# A nanobody against a Chryseobacterium LuxR-family regulatory protein

The surface covered by this nanobody combined a helical face, a neighboring stretch of loop and helix, and an acidic loop near the C-terminus. It belonged to a LuxR-family regulatory protein from Chryseobacterium, possibly a single domain of it. All structures and binding effects here were predicted, and no binder was made or assayed.

Target: MLRNESQLLNLSNVNENQDYIINDLKIKVNESFTELNELAMKNSPSFAVRFNEVYPFFFHKLKEIQPDLTSHDLYFCAYLKLNYSSKEIANYTHVTLQAVQKKKNRLRKSLRISSDEDIYQWISNI

Starting nanobody: QVQLVESGGGLVQVGGSLRLSCVVSGSIFSIRRVGWYRQAPGKRREMVADIFSDDDIRYAGSVKGRFTISRDNAKKTSYLQMNNVKPEDTGVYYCRLYGNNVYWGQGTQVTVSS

Computed backbone of the complex, before any changes:
């Protein structure tokens, strides 16, 4: 986040070699993110493996907080991390919207997420 | 390079209305969610409303029924219509964009006066 002119000037002074490296990394991240979303939309068996490659500590951190999380719980949290709505999750994973809402409520209790905290915001902090 | 610019803030009387805009410039891949947050002095930044790529919308309980989030994808703009404003709505309002990366705007001040 850019807050003032001094920070803008510092960014403009990044040398051309660093700019090339940064741009190449952005391209690779975009391609990985596109593939990951395609797997999520297809409910692919490869989704969790590819997700873990893009976000290598996410599942581990969740299991540290709650060791009893199942693979299905972890996959659901991955959809939340990717900012899919409850309706999208229900559609892509072939369950009812009610089932998704119940899953979110159960996960809040299991992960000890306070009632006044947004689950999407909590997940984004992992 | 992606930039988010909020506008439309200012002074508004209690019970009045204000419309905030957030314009996105630059190339963005795969927008999943757009959100509006606010921060009052001495408080943490809190979610106000968001809209997902399938147009599913969520509101904070404190603004439900008074605020409306919308977007115009052709104009790359998100809107927050604030109606029947209250003193507790005073704060800096930020848009947040969720895609391959997460971006914040610079913020626009809303001040509700009696």
């Amino acid at each position: 986040m850019l807050r003032n002119e001094s920070q803008l000037l510092n960014l403009s002074n990044v040398n051309e070699n660093q700019d090339y490296i940064i741009n190449d990394l952005k391209i690779k991240v975009n391609e990985s993110f596109t593939e990951l979303n395609e797997l999520a939309m297809k409910n692919s068996p490869s989704f969790a493996v590819r997700f873990n490659e893009v976000y290598p500590f996410f599942f581990h951190k969740l299991k540290e907080i709650q060791p009893d999380l199942t693979s299905h719980d972890l996959y659901f949290c991955a959809y939340l991390k990717l900012n899919y709505s409850s309706k999208e999750i229900a559609n892509y994973t072939h369950v009812t919207l009610q089932a998704v809402q119940k899953k979110k409520n159960r996960l809040r209790k299991s992960l000890r997420i306070s009632s006044d905290e947004d689950i999407y915001q909590w997940i984004s902090n992992i | 390079q992606v930039q988010l610019v909020e506008s439309g803030g200012g002074l508004v009387q209690v019970g009045g209305s204000l419309r905030l805009s957030c314009v996105v410039s630059g190339s963005i891949f795969s927008i999943r969610r757009v959100g509006w947050y606010r921060q009052a002095p001495g408080k943490r930044r809190e979610m106000v409303a968001d809209i997902f790529s399938d147009d599913d919308i969520r509101y904070a309980g404190s603004v439900k029924g008074r605020f409306t989030i919308s977007r115009d994808n052709a104009k790359k703009t998100s809107y927050l219509q604030m109606n029947n404003v209250k003193p507790e709505d005073t704060g800096v309002y930020y848009c947040r964009l969720y895609g391959n990366n997460v971006y914040w705007g610079q913020g626009t001040q809303v001040t509700v006066s009696s």

Numbering runs sequentially along each chain, without an antibody scheme. Initially, the binder's CDR1 and CDR3 loops met target Asn30, Phe33 and Asn83, while CDR1 and CDR2 covered the stretch from Asn83 to Glu88. CDR2 also reached target Asp118 and Tyr120. Each mutant was built on and compared with the baseline, the best design up to that point.

## Around target Asn83 and Glu88

With S30N, D54A and Y98F, in CDR1, CDR2 and CDR3 respectively, the modelled interface deteriorated sharply. Binder Ser30 had rested on target Phe33, Asp54 had hydrogen-bonded to target Ser85 despite lying near the like-charged Glu88, and Tyr98 had touched target Asn83. The mutant had no reliable placement, and no single mutation could be blamed.

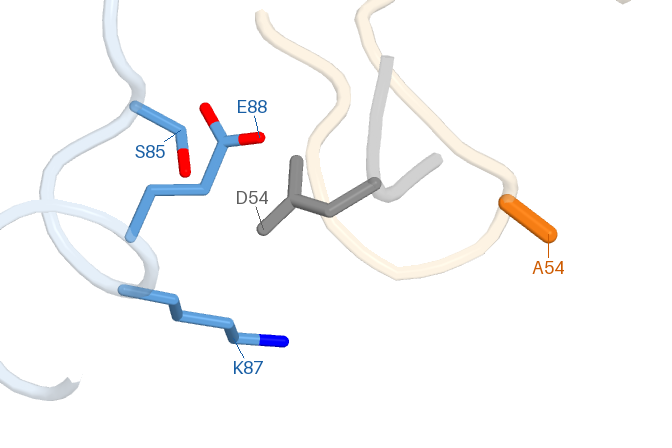
D54A, overlaid on the earlier pose, by target Ser85, Lys87 and Glu88, with the old side chain gray, the new orange and target residues blue. These views use one predicted model apiece and draw its polar contacts as dashes; the description keeps to bonds found in a majority of the models.

Y98N alone was computed to be favorable and became the baseline. The smaller, polar asparagine still lay against target Asn83, while framework Tyr37 gained packing with target Gln121 and framework Arg44 a salt bridge to target Glu117. Removing the ring may have let the framework settle closer.

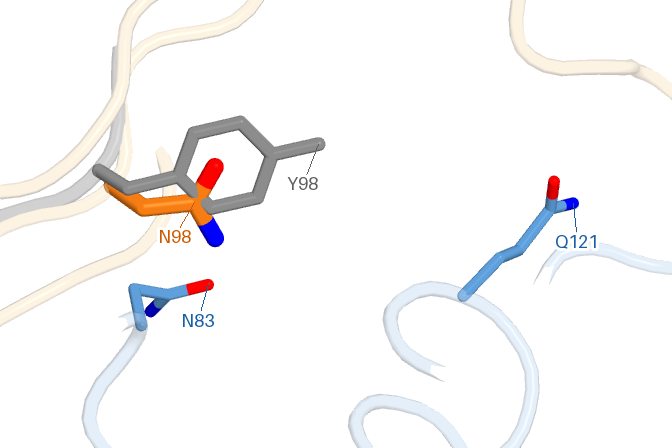
Y98N with target Asn83 and Gln121.

F29I, in CDR1, left the modelled interface essentially unchanged. Phenylalanine had leaned on target Thr34 in this baseline, and isoleucine leaned on Asn30 instead, suggesting that a ring was dispensable. The baseline stayed.

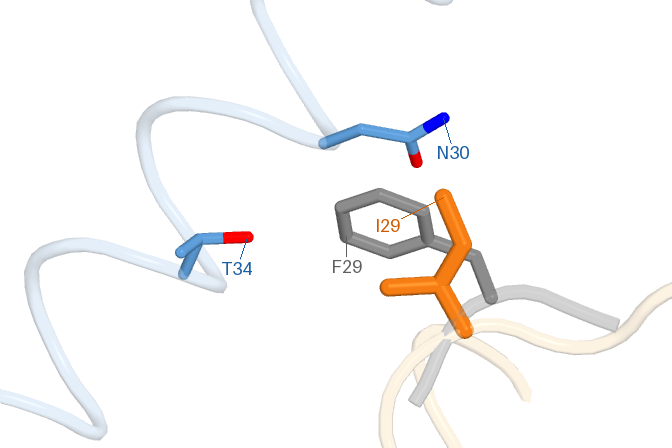
F29I with target Asn30 and Thr34.

R32K, also in CDR1, was computed to be neutral and was not kept. Arginine had packed against target Tyr84 and formed a salt bridge with Glu88. Lysine retained the packing but traded the bridge for hydrogen bonds to target Asn37 and the Leu82 backbone, apparently an even exchange.

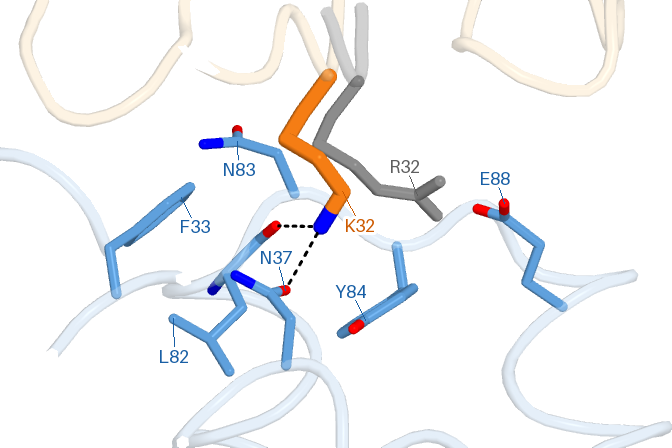
R32K among target Asn37, Leu82, Tyr84 and Glu88.

Combining R32L, D56W and N100W was computed to be strongly unfavorable, and no dependable pose emerged. Leucine could not replace Arg32's bridge to target Glu88. Bulky tryptophans took over from CDR2 Asp56, beside target Ser85 and Lys87, and CDR3 Asn100, a hydrogen-bond partner of target Asn30. Lost polar contacts or crowding could have been responsible.

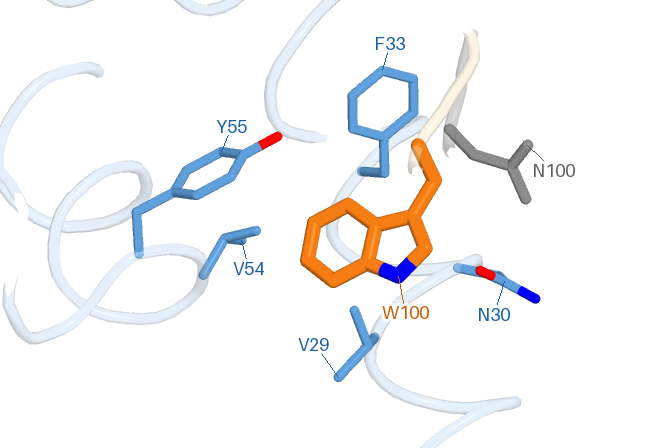
N100W, overlaid on the earlier pose, near target Val29, Asn30 and Phe33.

Under F29L the modelled interface held steady, and the baseline remained. Like isoleucine, leucine exchanged target Thr34 for Asn30. Binder Tyr37 and Arg96 gained hydrogen bonds to target Gln121 without a net benefit.

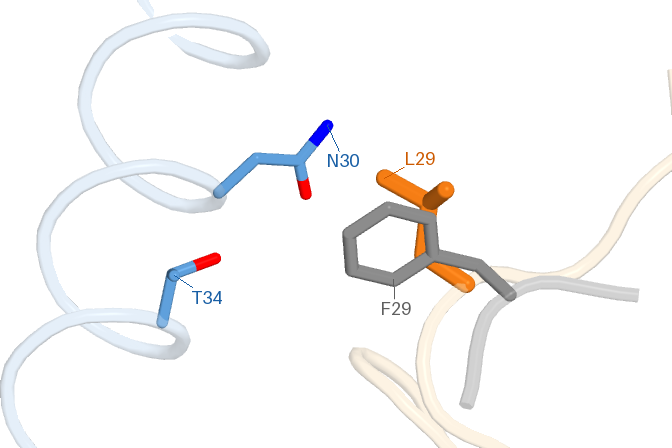
F29L beside target Asn30 and Thr34.

F29L together with D56E and N101R was likewise computed to be neutral, and was set aside. Leu29 again met target Asn30. Glu56, longer than the aspartate that had packed against target Ser85 and Lys87, hydrogen-bonded to Ser85 and the Lys87 backbone. In CDR3, Asn101 had only grazed target Asn30, and arginine found no lasting partner.

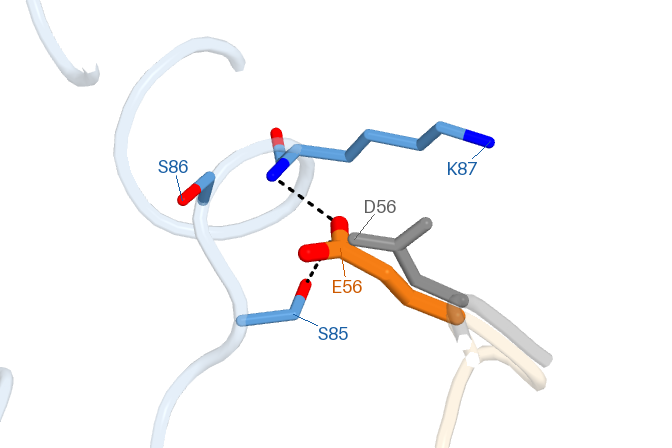
D56E beside target Ser85 and Lys87.

## From target Asn83 to the acidic loop

The modelled interface deteriorated greatly with R33S in CDR1. Serine preserved the hydrogen bond to target Asn83 but lost arginine's packing there, and the binder shifted. Despite new hydrogen bonds around Asn83, the framework contacts with target Gln121 and Glu117 disappeared. The long side chain probably helped set the binder's orientation.

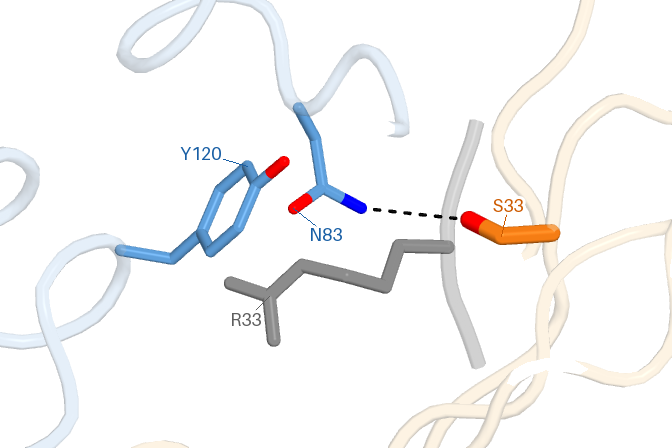
R33S with target Asn83 and Tyr120.

R58P, in CDR2, was computed to be highly unfavorable. Arginine had formed a salt bridge with target Asp118 and lain against Tyr120, whereas proline made no steady contact. Binder Arg33 and Tyr37 engaged Asp118 instead, evidently without making up the loss.

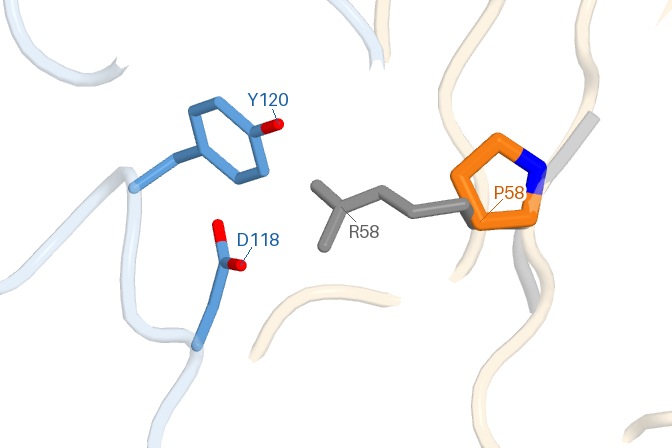
R58P with target Asp118 and Tyr120.

When R32G, D56N and G99W were combined, the modelled interface deteriorated severely, leaving no trustworthy pose. Glycine removed the side chain that had engaged target Tyr84 and Glu88, and asparagine removed the charge near target Lys87. Tryptophan added bulk where CDR3 Gly99 had scarcely reached target Phe33. Their effects could not be separated.

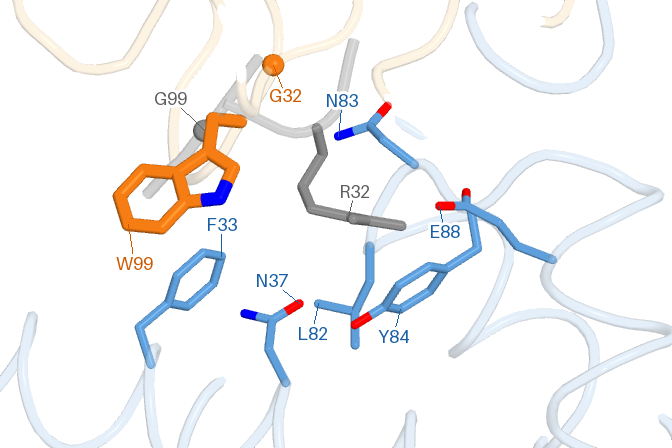
R32G and G99W near target Phe33, Tyr84 and Glu88.

R33V with N100L and N101S was computed to be unfavorable. Val33 packed against target Asn83 but could not hydrogen-bond to it as arginine had. Leu100 traded a hydrogen bond to target Asn30 for packing on Val29 alongside Phe33, and Ser101 lost a marginal contact. Given R33S, losing Arg33 was a plausible cause, though unproven.

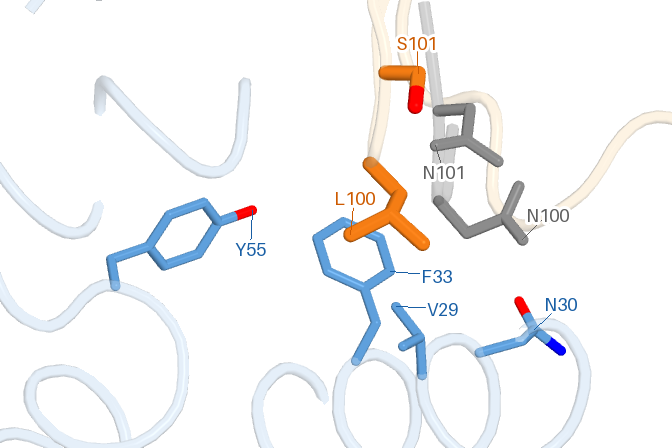
N100L and N101S near target Val29, Asn30 and Phe33.

S53N, in CDR2, made no appreciable difference to the modelled interface and was not adopted. Serine had hydrogen-bonded to target Glu88, which asparagine only brushed, and binder Tyr37 lost its packing on target Gln121. Neither contact appeared essential.

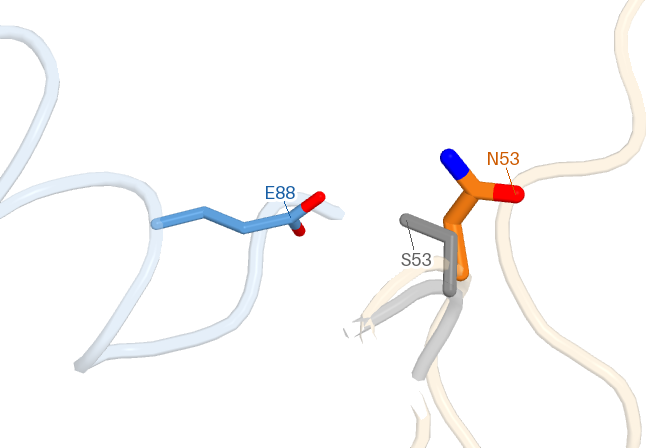
S53N beside target Glu88.

R58N caused the modelled interface to deteriorate markedly. Short, neutral asparagine held neither target Asp118 nor Tyr120. Binder Arg33 paired with Asp118 and gave up its hydrogen bond to target Asn83. Since asparagine and proline fared alike, the missing charge and reach of arginine offered a better explanation than proline's rigidity.

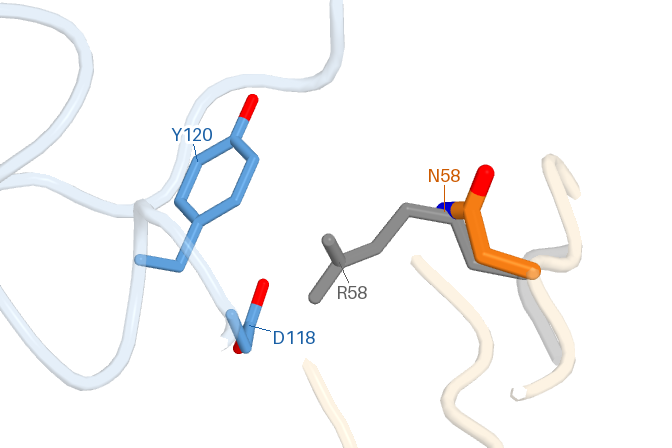
R58N with target Asp118 and Tyr120.

F52E, in CDR2, was computed to be very unfavorable, with no credible pose. The phenylalanine ring had nestled among target Asn83, Tyr84, Ser85 and Tyr120. Glutamate probably both sacrificed that broad packing and placed a charge where it would be partly buried.

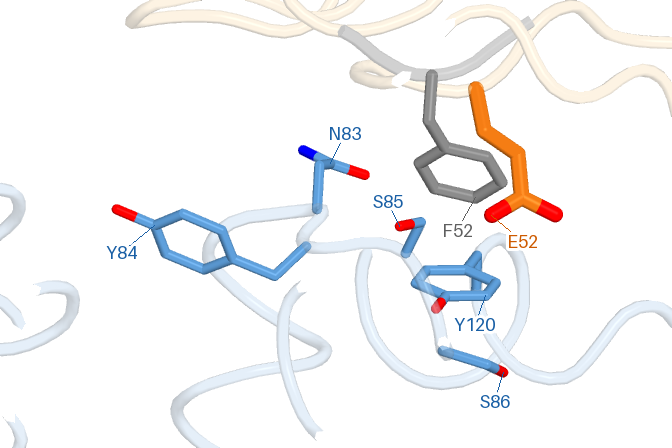
F52E among target Asn83, Tyr84, Ser85 and Tyr120.

## The helical face and its neighbors

With N100L alone, the modelled interface improved, and this mutant became the baseline. Leucine gave up the hydrogen bond to target Asn30 but covered Val29 as well as Phe33, a good match for these nonpolar side chains. Binder Arg32 also gained a hydrogen bond to the target Leu82 backbone. The earlier triple mutant's loss therefore probably came from R33V or N101S.

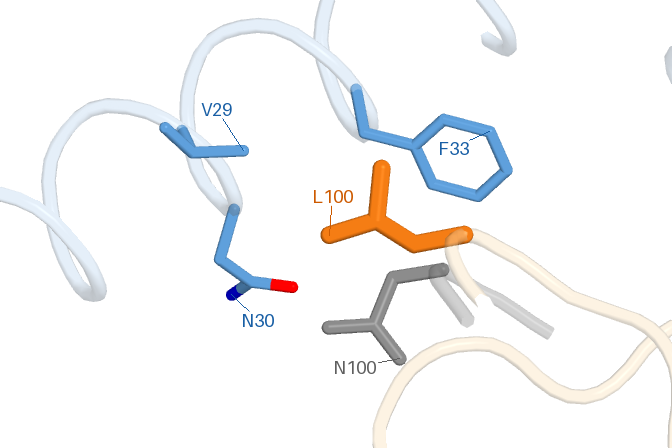
N100L with target Val29, Asn30 and Phe33.

The combination of D56E, R96K and G99Q was computed to be unfavorable. Glu56 bonded to target Ser85 and the Lys87 backbone but lacked the salt bridge that Asp56 made to Lys87 in this baseline. In CDR3, Lys96 kept arginine's hydrogen bond to target Ser124 and added one to Gln121, while Gln99, like glycine, only skimmed the target. Binder Ser30 left target Phe33 and Arg32 lost its backbone bond, so the cost could not be assigned to one mutation.

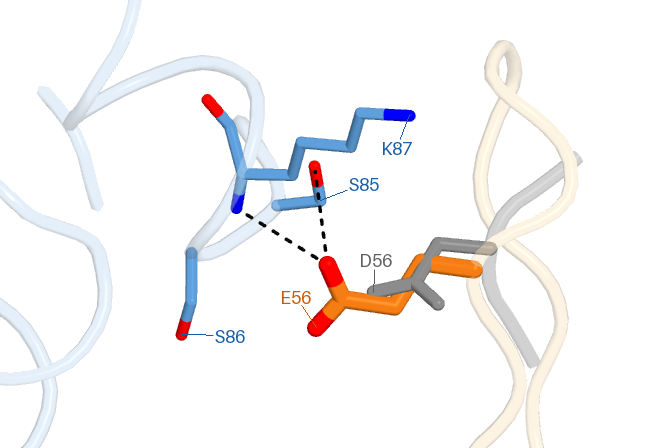
D56E near target Ser85 and Lys87.

F29Y, R96H and L100K together improved the modelled interface and were carried forward. Tyr29 lay on target Asn30, as phenylalanine had in this baseline, and His96 lost the bond to target Ser124. Lys100 left target Val29 but packed against Phe33 and Asn30 and hydrogen-bonded to the latter, as suits a greasy chain with a polar tip. Binder Arg32 gained packing on target Asn83, and Tyr37 a hydrogen bond to target Asp118. The credit belonged to the set.

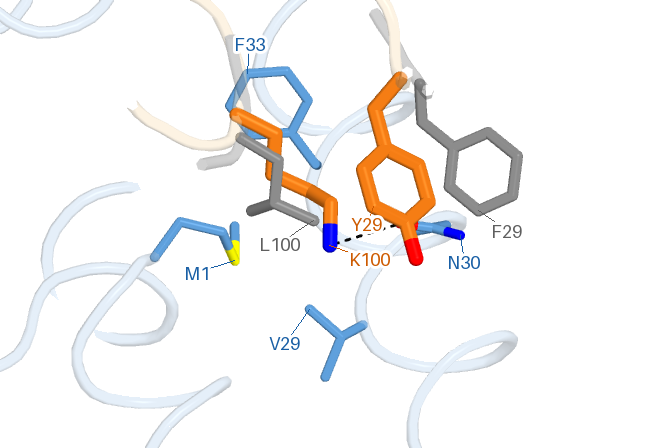
L100K and F29Y near target Val29, Asn30 and Phe33.

R32I, S53G and N101E made the modelled interface deteriorate steeply, and the binder had no convincing placement. Isoleucine could not reproduce Arg32's polar links to target Leu82 and Glu88, and glycine removed Ser53's bond to Glu88. Glu101 put an acid where asparagine had just reached target Glu5, possibly adding repulsion. None was isolated as the cause.

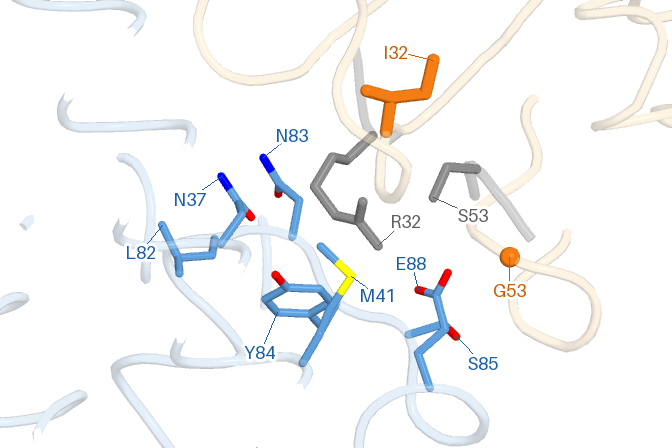
R32I and S53G near target Leu82, Tyr84 and Glu88.

## The whole interface

The best design carried F29Y, R96H, Y98N and N100K relative to the start. Its modelled interface was greatly improved and was predicted with confidence.

Final nanobody: QVQLVESGGGLVQVGGSLRLSCVVSGSIYSIRRVGWYRQAPGKRREMVADIFSDDDIRYAGSVKGRFTISRDNAKKTSYLQMNNVKPEDTGVYYCHLNGKNVYWGQGTQVTVSS

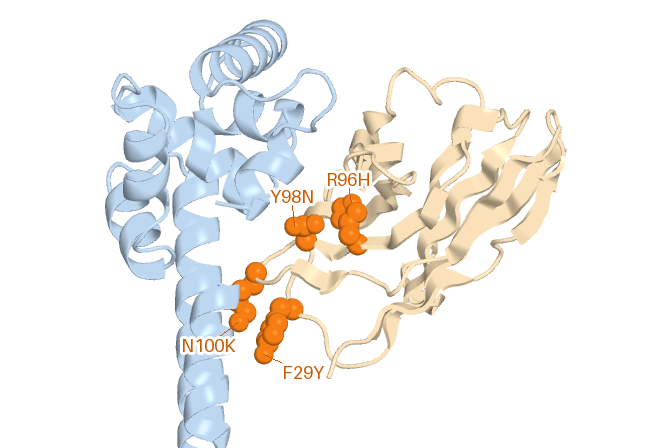
The final complex, with the target pale blue, the binder pale orange and side chains differing from the start as orange spheres.

The predictions favored keeping three binder residues: Phe52, with its ring among target Asn83, Tyr84, Ser85 and Tyr120; Arg58, reaching target Asp118 and Tyr120; and Arg33, against target Asn83. At binder position 32 they favored a long basic side chain near target Tyr84, either arginine or lysine. Every mutant with a nonpolar residue or glycine there lost its pose, although each carried other mutations too.

At binder position 98, small polar asparagine was preferred to tyrosine. Position 100 suited a side chain able to cover target Phe33, either leucine or, within its combination, lysine. Position 29 accepted aliphatic and aromatic residues, and position 53 tolerated asparagine. The predictions argued against an acid at position 52, short neutral residues at 33 or 58 and, more tentatively, tryptophan at 56, 99 or 100.